Designing a minibinder for Rhizophagus POP5

The target is POP5 from Rhizophagus, a protein subunit of the RNA-processing enzymes ribonuclease P and MRP. The site combines a helical surface rich in aromatic residues with neighboring strands that offer backbone groups for hydrogen bonding.

Target sequence: MVRLKNRWLLFEVIFEDTFYVSSSSSSSPPSQKLEALSTRDVYSAIKDSVQINFGDYGVGCIAASISVKYFSPFTNIGVLRISRDHYHIVWGAMTFITQIKTRKCLIRVLHLGGTIKQCQLSAINYDRDQILLLRRQAELRGENT

Starting binder, 74 residues: GSSLYEELRRLFTKILRNPRADFEEDFEELEDIFRKIVEKAKEEDDEYTRILIDQLEGFLDVIKIIFRRRRRRR

A model of the two together, with the target as the first chain:
């Protein structure tokens, strides 16, 4: 039996409600009532999206090979493993997610790699670049500390 | 707006569930719908929408690469 090669997807869940708070608006402070996502919540959303968008075909393609290896409820960044031959099904399923639980969101794929180490390095680089971007924006607005 | 997104989603899933020999015609249709979605999204000038559009474009690119490689590797 030929064993399938794996691919690793680095992804980020972006919630609409917190996205607009961080960017500009005087939104209410509902963050105190926002539930943190669990790894199970993310996995269930992806699996349900595969079923909805690709039916039994999609579920059959991914069932044995998909695994969410890591998900941070603080950064909403996660890493999943999927077979090389079917990662596009998971990519599409994530693209078509519009809500998890009661919160409107989107999922952005940040990196596709052949190893988990490549995804870990990309996550570190992504976090660093986001911190540097936020510092630069604060300096341009004249914010101190 | 939402009917264009649902039309795009249905076509993506159709192509991926049962790829046809003439999938390039399907990709042309996908690109036409995608262009219409992008034009409507420009009217909003909304960064959240722009991120969604980028994700949709990335997905379209991925499936085109995969299917075109499979055709050339006969």
């Amino acid at each position: 039996m030929v064993r399938l090669k794996n691919r690793w997807l680095l992804f980020e869940v972006i919630f609409e409600d917190t996205f607009y708070v961080s960017s500009s608006s005087s939104s209410s402070p509902p963050s105190q009532k926002l539930e943190a996502l669990s790894t199970r919540d993310v996995y269930s959303a992806i699996k349900d999206s595969v079923q909805i968008n690709f039916g039994d075909y999609g579920v059959g393609c991914i069932a044995a090979s998909i695994s969410v290896k890591y998900f941070s409820p603080f950064t909403n960044i996660g890493v999943l493993r999927i077979s090389r031959d079917h990662y596009h099904i998971v990519w599409g399923a994530m693209t078509f997610i519009t809500q998890i639980k009661t919160r409107k969101c989107l999922i952005r794929v940040l990196h596709l790699g052949g190893t988990i180490k490549q995804c870990q390095l990309s996550a570190i680089n992504y976090d660093r670049d986001q911190i540097l971007l936020l510092r630069r924006q604060a300096e341009l607005r004249g914010e101190n500390t | 707006g939402s009917s264009l997104y649902e039309e795009l989603r249905r076509l993506f899933t159709k192509i991926l569930r049962n790829p046809r020999a003439d999938f390039e015609e399907d990709f042309e249709e996908l690109e036409d719908i995608f262009r219409k979605i992008v034009e409507k999204a420009k009217e909003e000038d909304d960064e959240y929408t722009r991120i969604l559009i980028d994700q949709l474009e990335g997905f379209l690119d991925v499936i085109k690469i995969i299917f075109r490689r499979r055709r050339r590797r006969r």

Binder helix 1 lies against target N53, F54, H88 and F96. Binder helix 3 runs from target F19 and Y20, across the strand holding L106, to W91 and H88. All complexes here are computer models, and the binding outcomes are predictions drawn from them, not measurements. Each variant is made from the template, meaning the best design so far, and compared with it.

1. Problem: Is F to Y at position 12 a neutral change for binding? Solution: No, it is predicted to be detrimental. In helix 1, binder F12 rests on target F96. Tyrosine keeps that contact, adds target F54 and G92, and hydrogen bonds to the H88 backbone, while binder T13 loses target F54. The added contacts do not explain the result, though burying a hydroxyl may cost more than it returns.

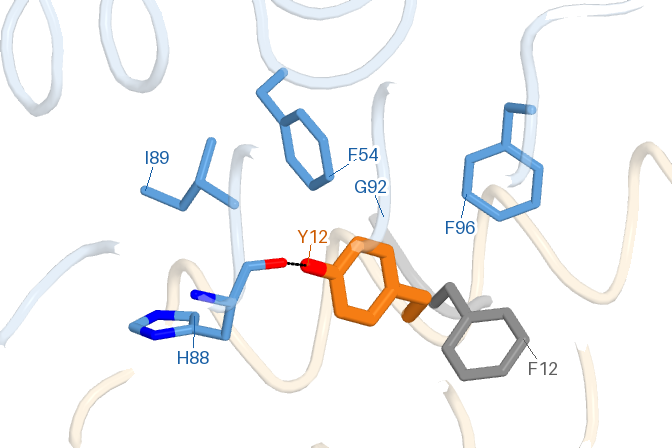
F to Y at position 12, with the old side chain gray, the new one orange, and target residues including F54, H88 and F96 blue. Dashes in these pictures mark polar contacts in a single prediction; the text goes by what most predictions agree on, which may be fewer bonds.

2. Problem: Is the variant with I to E at position 51 likely to gain or lose affinity? Solution: It is predicted to lose affinity. In helix 3, binder I51 nestles among target I14, F19, L106 and R108. Glutamate forms a salt bridge with R108 but gives up I14 and F19, and binder Q55 loses its hydrogen bond to target T95. A charge pair seems poor compensation for this nonpolar packing.

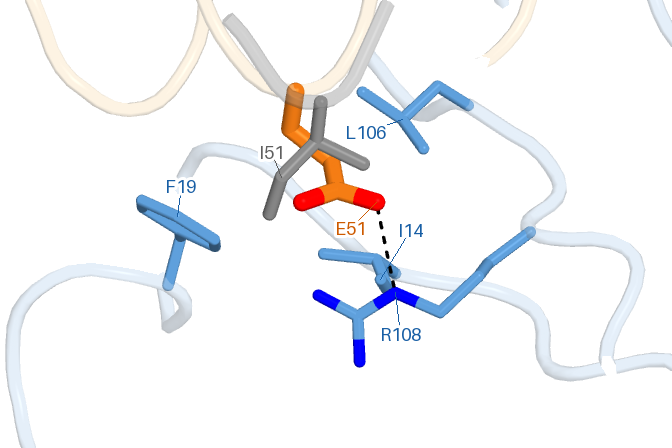
I to E at position 51, with target I14, F19, L106 and R108.

3. Problem: Is binding enhanced by R to N at position 9 together with F to M at position 59? Solution: No, predicted binding is greatly diminished. Asparagine preserves the arginine's contacts with target N53 and F96. In helix 3, binder F59 spans target W91, G92 and F96, whereas methionine reaches only W91. Losing the broad ring is the likelier cause, but neither substitution is tested alone.

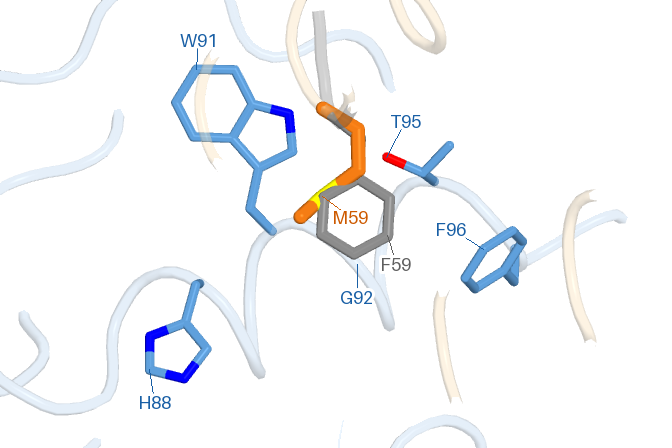
F to M at position 59, near target W91, G92 and F96.

4. Problem: Do Y to I at position 5 and R to M at position 17 make the binder stickier? Solution: No, it is predicted to be about equally sticky, and the template stays. Both sit in helix 1. Isoleucine only grazes target F96, where tyrosine rested, while methionine keeps target F54 and adds Y57. The effects may cancel, or both may be small.

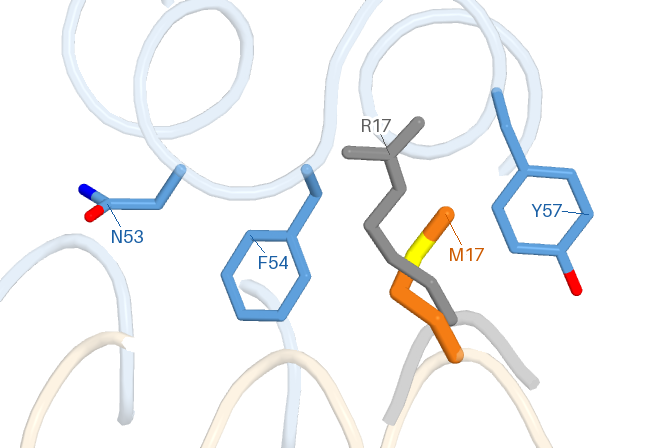
R to M at position 17, with target N53, F54 and Y57.

5. Problem: As far as binding goes, is L to Y at position 16 neutral? Solution: No, it is predicted to be beneficial, and Y16 joins the template. Like leucine, this helix 1 tyrosine lies against target F54 and H88, but it also hydrogen bonds to H88. A ring with a polar tip plausibly suits this pairing of phenylalanine and histidine. Nearby, binder F12 gains contact with target F54 as binder T13 and R17 lose their packing there.

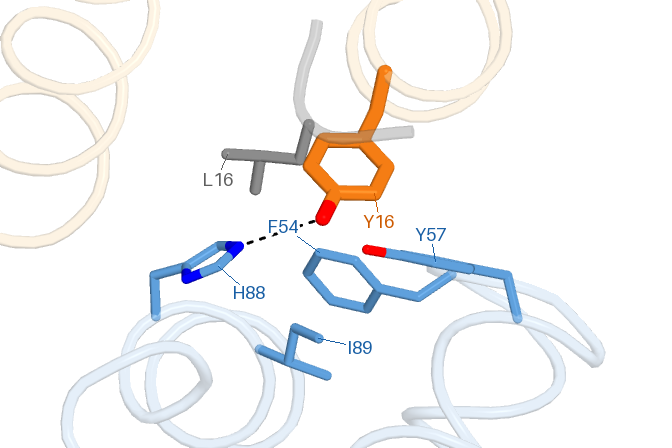
L to Y at position 16, with target F54, Y57, H88 and I89.

6. Problem: Would you expect Y to F at position 48 to raise or lower affinity? Solution: Modeled affinity falls. Early in helix 3, binder Y48 fits among target I14, E16, F19, Y20 and L106, hydrogen bonding to the backbone of C105 and L106. Phenylalanine retains the packing but loses both bonds, suggesting that the hydroxyl helps fasten the binder to the strand.

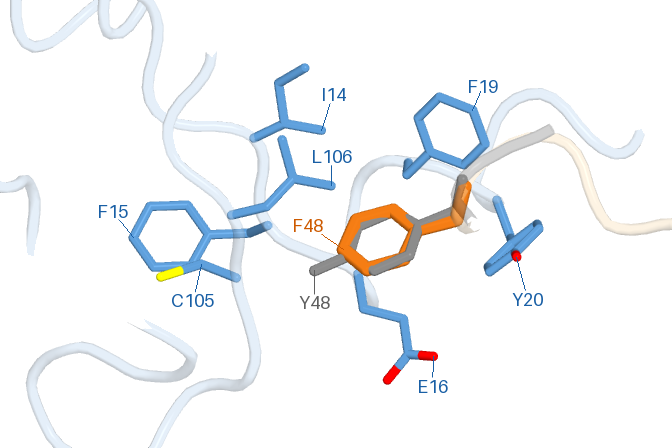
Y to F at position 48, near target F19, Y20, C105 and L106.

7. Problem: Does F to G at position 12 enhance binding? Solution: No, predicted binding is diminished. Binder F12 touches target F54 and F96, while glycine makes no lasting contact. Binder T13 and R17 pick up contacts with target N53, apparently too little to replace the ring. Glycine may also loosen the helix.

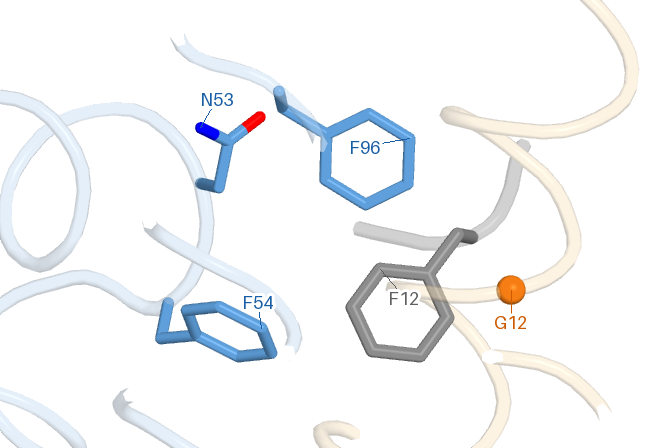
F to G at position 12, with target N53, F54 and F96.

8. Problem: Does L to E at position 56 make the binder stickier? Solution: No, it is predicted to be far less sticky. Either side chain meets target T95 from helix 3, but with glutamate, binder Y5 and R9 lose their hydrogen bonds to target T95 and N53, respectively. A charge in these largely nonpolar surroundings may unsettle how helix 1 sits.

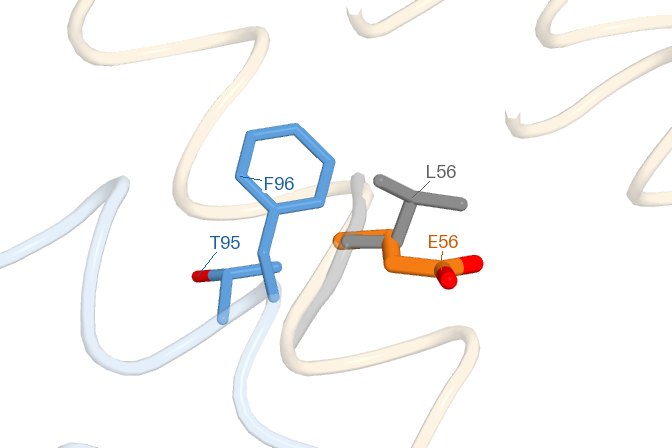
L to E at position 56, with target T95 and F96.

9. Problem: Is F to R at position 12 a neutral substitution? Solution: No, it is predicted to be strongly detrimental. Arginine keeps target F96 and hydrogen bonds to N53 but loses F54, and binder Y5 and L8 come away from target F96. Since tyrosine and glycine also fall short, this position appears to prefer a wholly nonpolar ring.

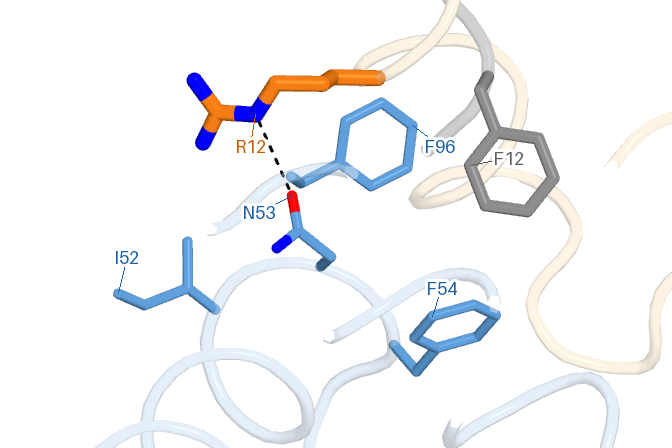
F to R at position 12, with target I52, N53, F54 and F96.

10. Problem: Is affinity likely to rise or fall with L to G at position 8 and L to I at position 52? Solution: It is predicted to fall sharply. Glycine removes a helix 1 contact with target F96. In helix 3, isoleucine still touches target L106, but binder Y48 loses its bond to the target C105 backbone. A more flexible helix, the altered branching or both could be responsible.

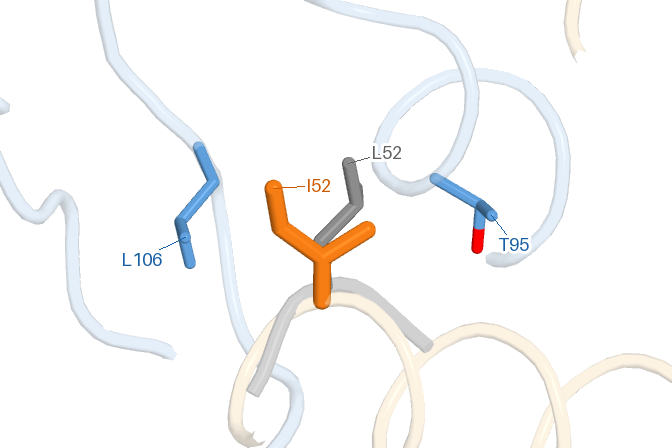
L to I at position 52, with target T95 and L106.

11. Problem: Is binding enhanced by I to L at both positions 51 and 66? Solution: No, computed binding is diminished. Binder L51 keeps target F19, L106 and R108 but misses I14, while position 66, farther along helix 3, still meets target H88. These side chains are equally large, so shape probably matters, although this variant cannot show at which position.

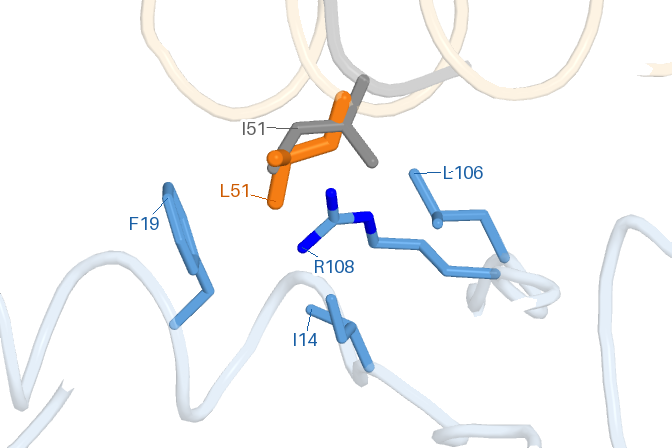
I to L at position 51, with target I14, F19, L106 and R108.

12. Problem: Is Y to F at position 16 neutral for stickiness, or does it change the binder's grip? Solution: The binder is predicted to be much less sticky. Phenylalanine stays on target F54 but loses both the hydrogen bond and the packing with H88. Together with the leucine comparison, this suggests that tyrosine's advantage depends on its hydroxyl.

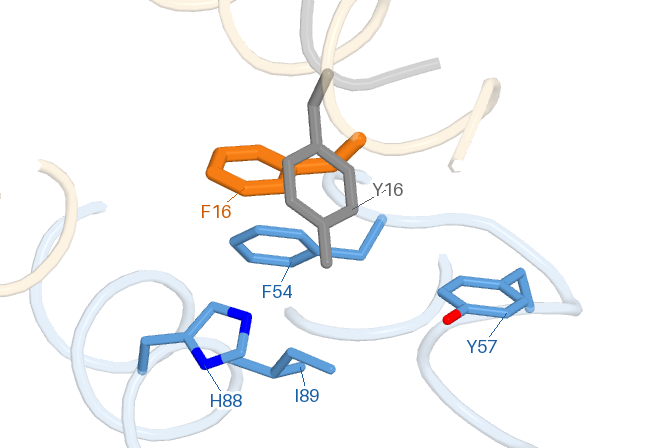
Y to F at position 16, with target F54, Y57, H88 and I89.

13. Problem: Is D to S at position 46 a neutral change for binding? Solution: No, it is predicted to be highly detrimental. In the loop before helix 3, binder D46 both leans on target Y20 and hydrogen bonds to it. Serine keeps only the bond, and distant helix 1 loses contacts with target F54, T95 and F96. Aspartate's size or charge may help orient the binder, since the local change alone hardly explains so large a drop.

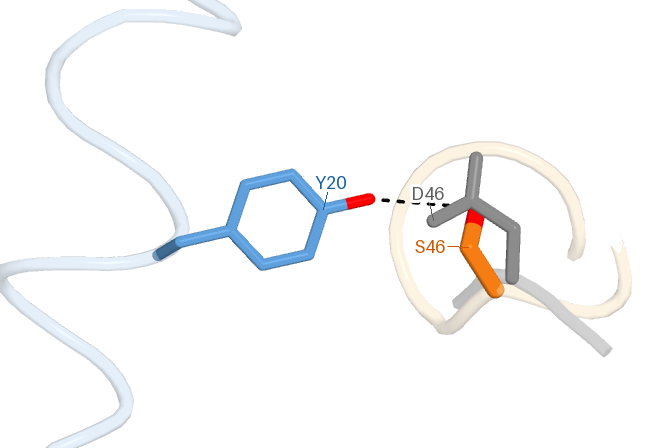
D to S at position 46, with target Y20.

14. Problem: Is the variant with Q to H at position 55 likely to gain or lose affinity? Solution: It is expected to lose a great deal. From the middle of helix 3, binder Q55 hydrogen bonds to target T95 and the V109 backbone. Histidine keeps the T95 bond but leaves V109 for the backbone of target I107, and binder Y48 loses its bond to target C105. Glutamine's reach and flexibility seem better suited to bridging helix and strand.

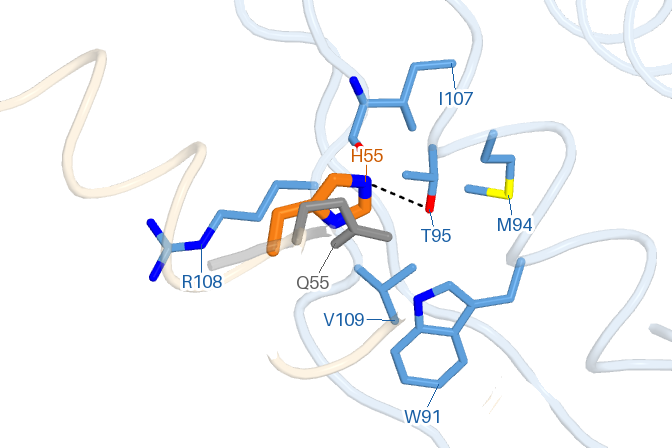
Q to H at position 55, near target T95, I107, R108 and V109.

15. Problem: Is binding enhanced by L to K at position 8 with R to M at position 17? Solution: No, it is greatly diminished in the prediction. Lysine still touches target F96, and methionine settles on target Y57 where arginine only skimmed the surface, but binder R9 loses target F96. The methionine was tolerated in variant 4, which casts suspicion on the new charge, though that variant had a different template and partner substitution.

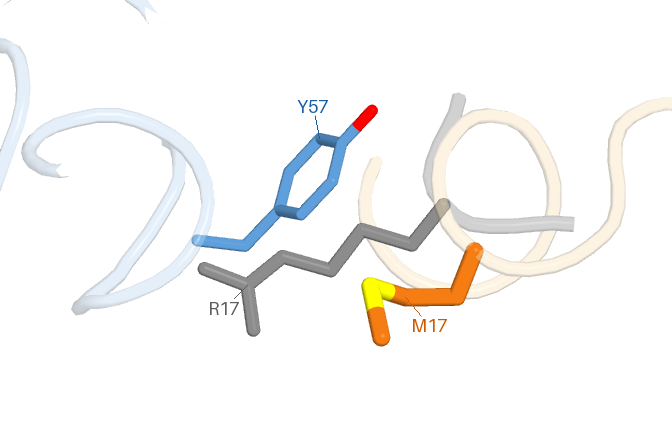
R to M at position 17 beside target Y57, with the old binder laid onto the new pose.

16. Problem: Do I to V at position 53 and L to Y at position 56 make the binder stickier? Solution: Yes, it is predicted to be stickier, and both substitutions enter the template. Binder position 53 makes no lasting target contact either way. Binder Y56 keeps target T95 and extends to F96, as binder Y5 and L8 withdraw from that ring. The new aromatic packing is a plausible cause, but valine's share cannot be separated.

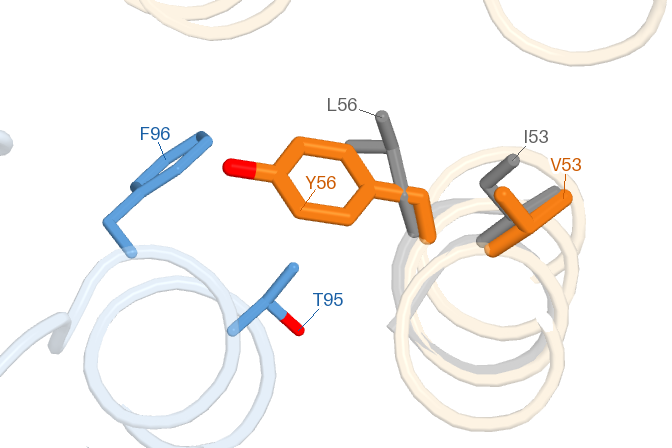
L to Y at position 56 and I to V at position 53, with target T95 and F96.

17. Problem: Is I to L at position 66 neutral on its own? Solution: No, it is predicted to be detrimental. Both side chains rest against target H88 and nothing else shifts, so the contacts offer no explanation. This substitution may account for some or all of the loss in variant 11.

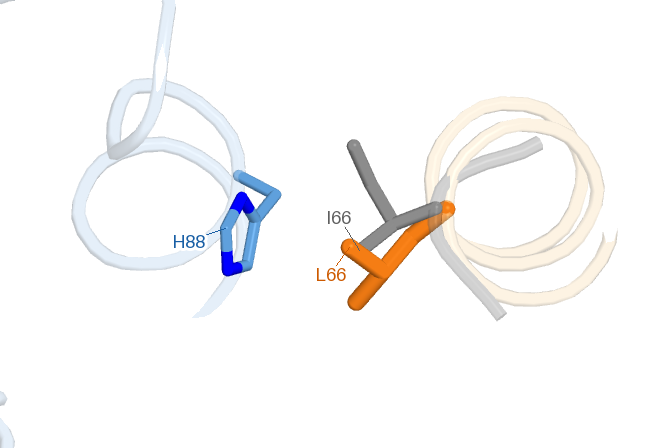
I to L at position 66, with target H88.

18. Problem: Would you expect L to R at position 52 to raise or lower affinity? Solution: Likely neither; predicted affinity holds, and the template keeps leucine. Arginine preserves the contact with target L106 and adds a hydrogen bond to the C105 backbone. Its long carbon stem may stand in for leucine, while the bond perhaps only repays the cost of taking a charged group partly out of water.

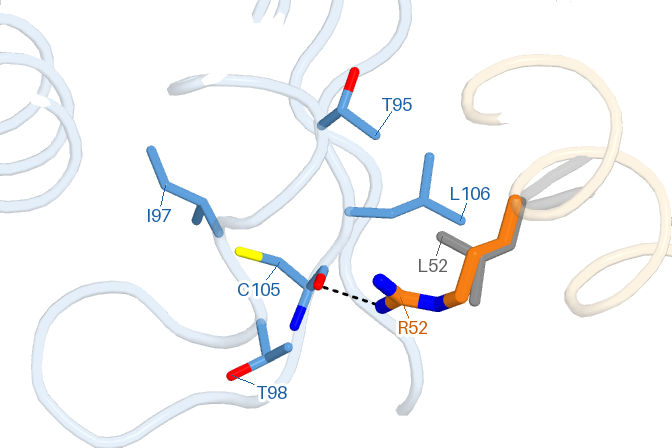
L to R at position 52, near target T95, C105 and L106.

The best design is variant 16, which carries L to Y at position 16, I to V at position 53 and L to Y at position 56. It is predicted to bind far better than the starting design, and its interface is modeled with confidence.

Final binder: GSSLYEELRRLFTKIYRNPRADFEEDFEELEDIFRKIVEKAKEEDDEYTRILVDQYEGFLDVIKIIFRRRRRRR

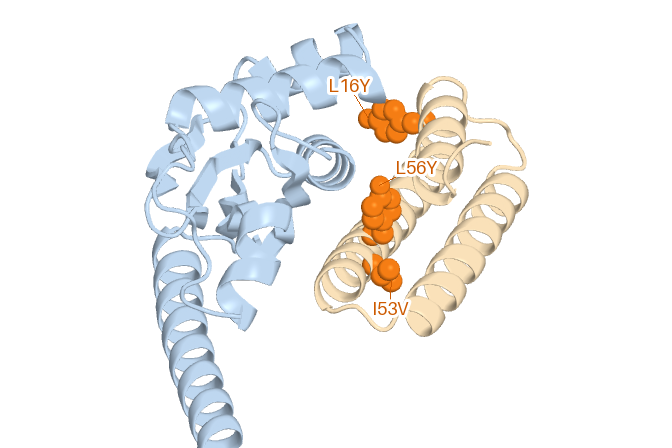
The whole final complex, with the target pale blue, the binder pale orange and side chains that differ from the start as orange spheres.

Against this target, the predictions favor aromatic side chains over the helical patch: binder F12 on target F54 and F96 and, on evidence from paired substitutions, binder Y56 and F59 around target T95 and F96. They also favor keeping isoleucine at binder position 51, against target I14 and F19, and at position 66, against target H88.

Around that packing, they favor precisely placed polar groups. Binder Y16 bonds to target H88, binder Y48 to the target C105 and L106 backbone, binder Q55 to target T95 and V109, and binder D46 to target Y20. Binder position 52 accepts either leucine or arginine.

The predictions disfavor removing the hydroxyl at binder position 16 or 48, placing arginine at 12 or glutamate at 51 or 56, and trading a contacting helix 1 side chain for glycine. An extra hydrogen bond or salt bridge does not by itself improve predicted binding, especially when it comes at the expense of nonpolar packing.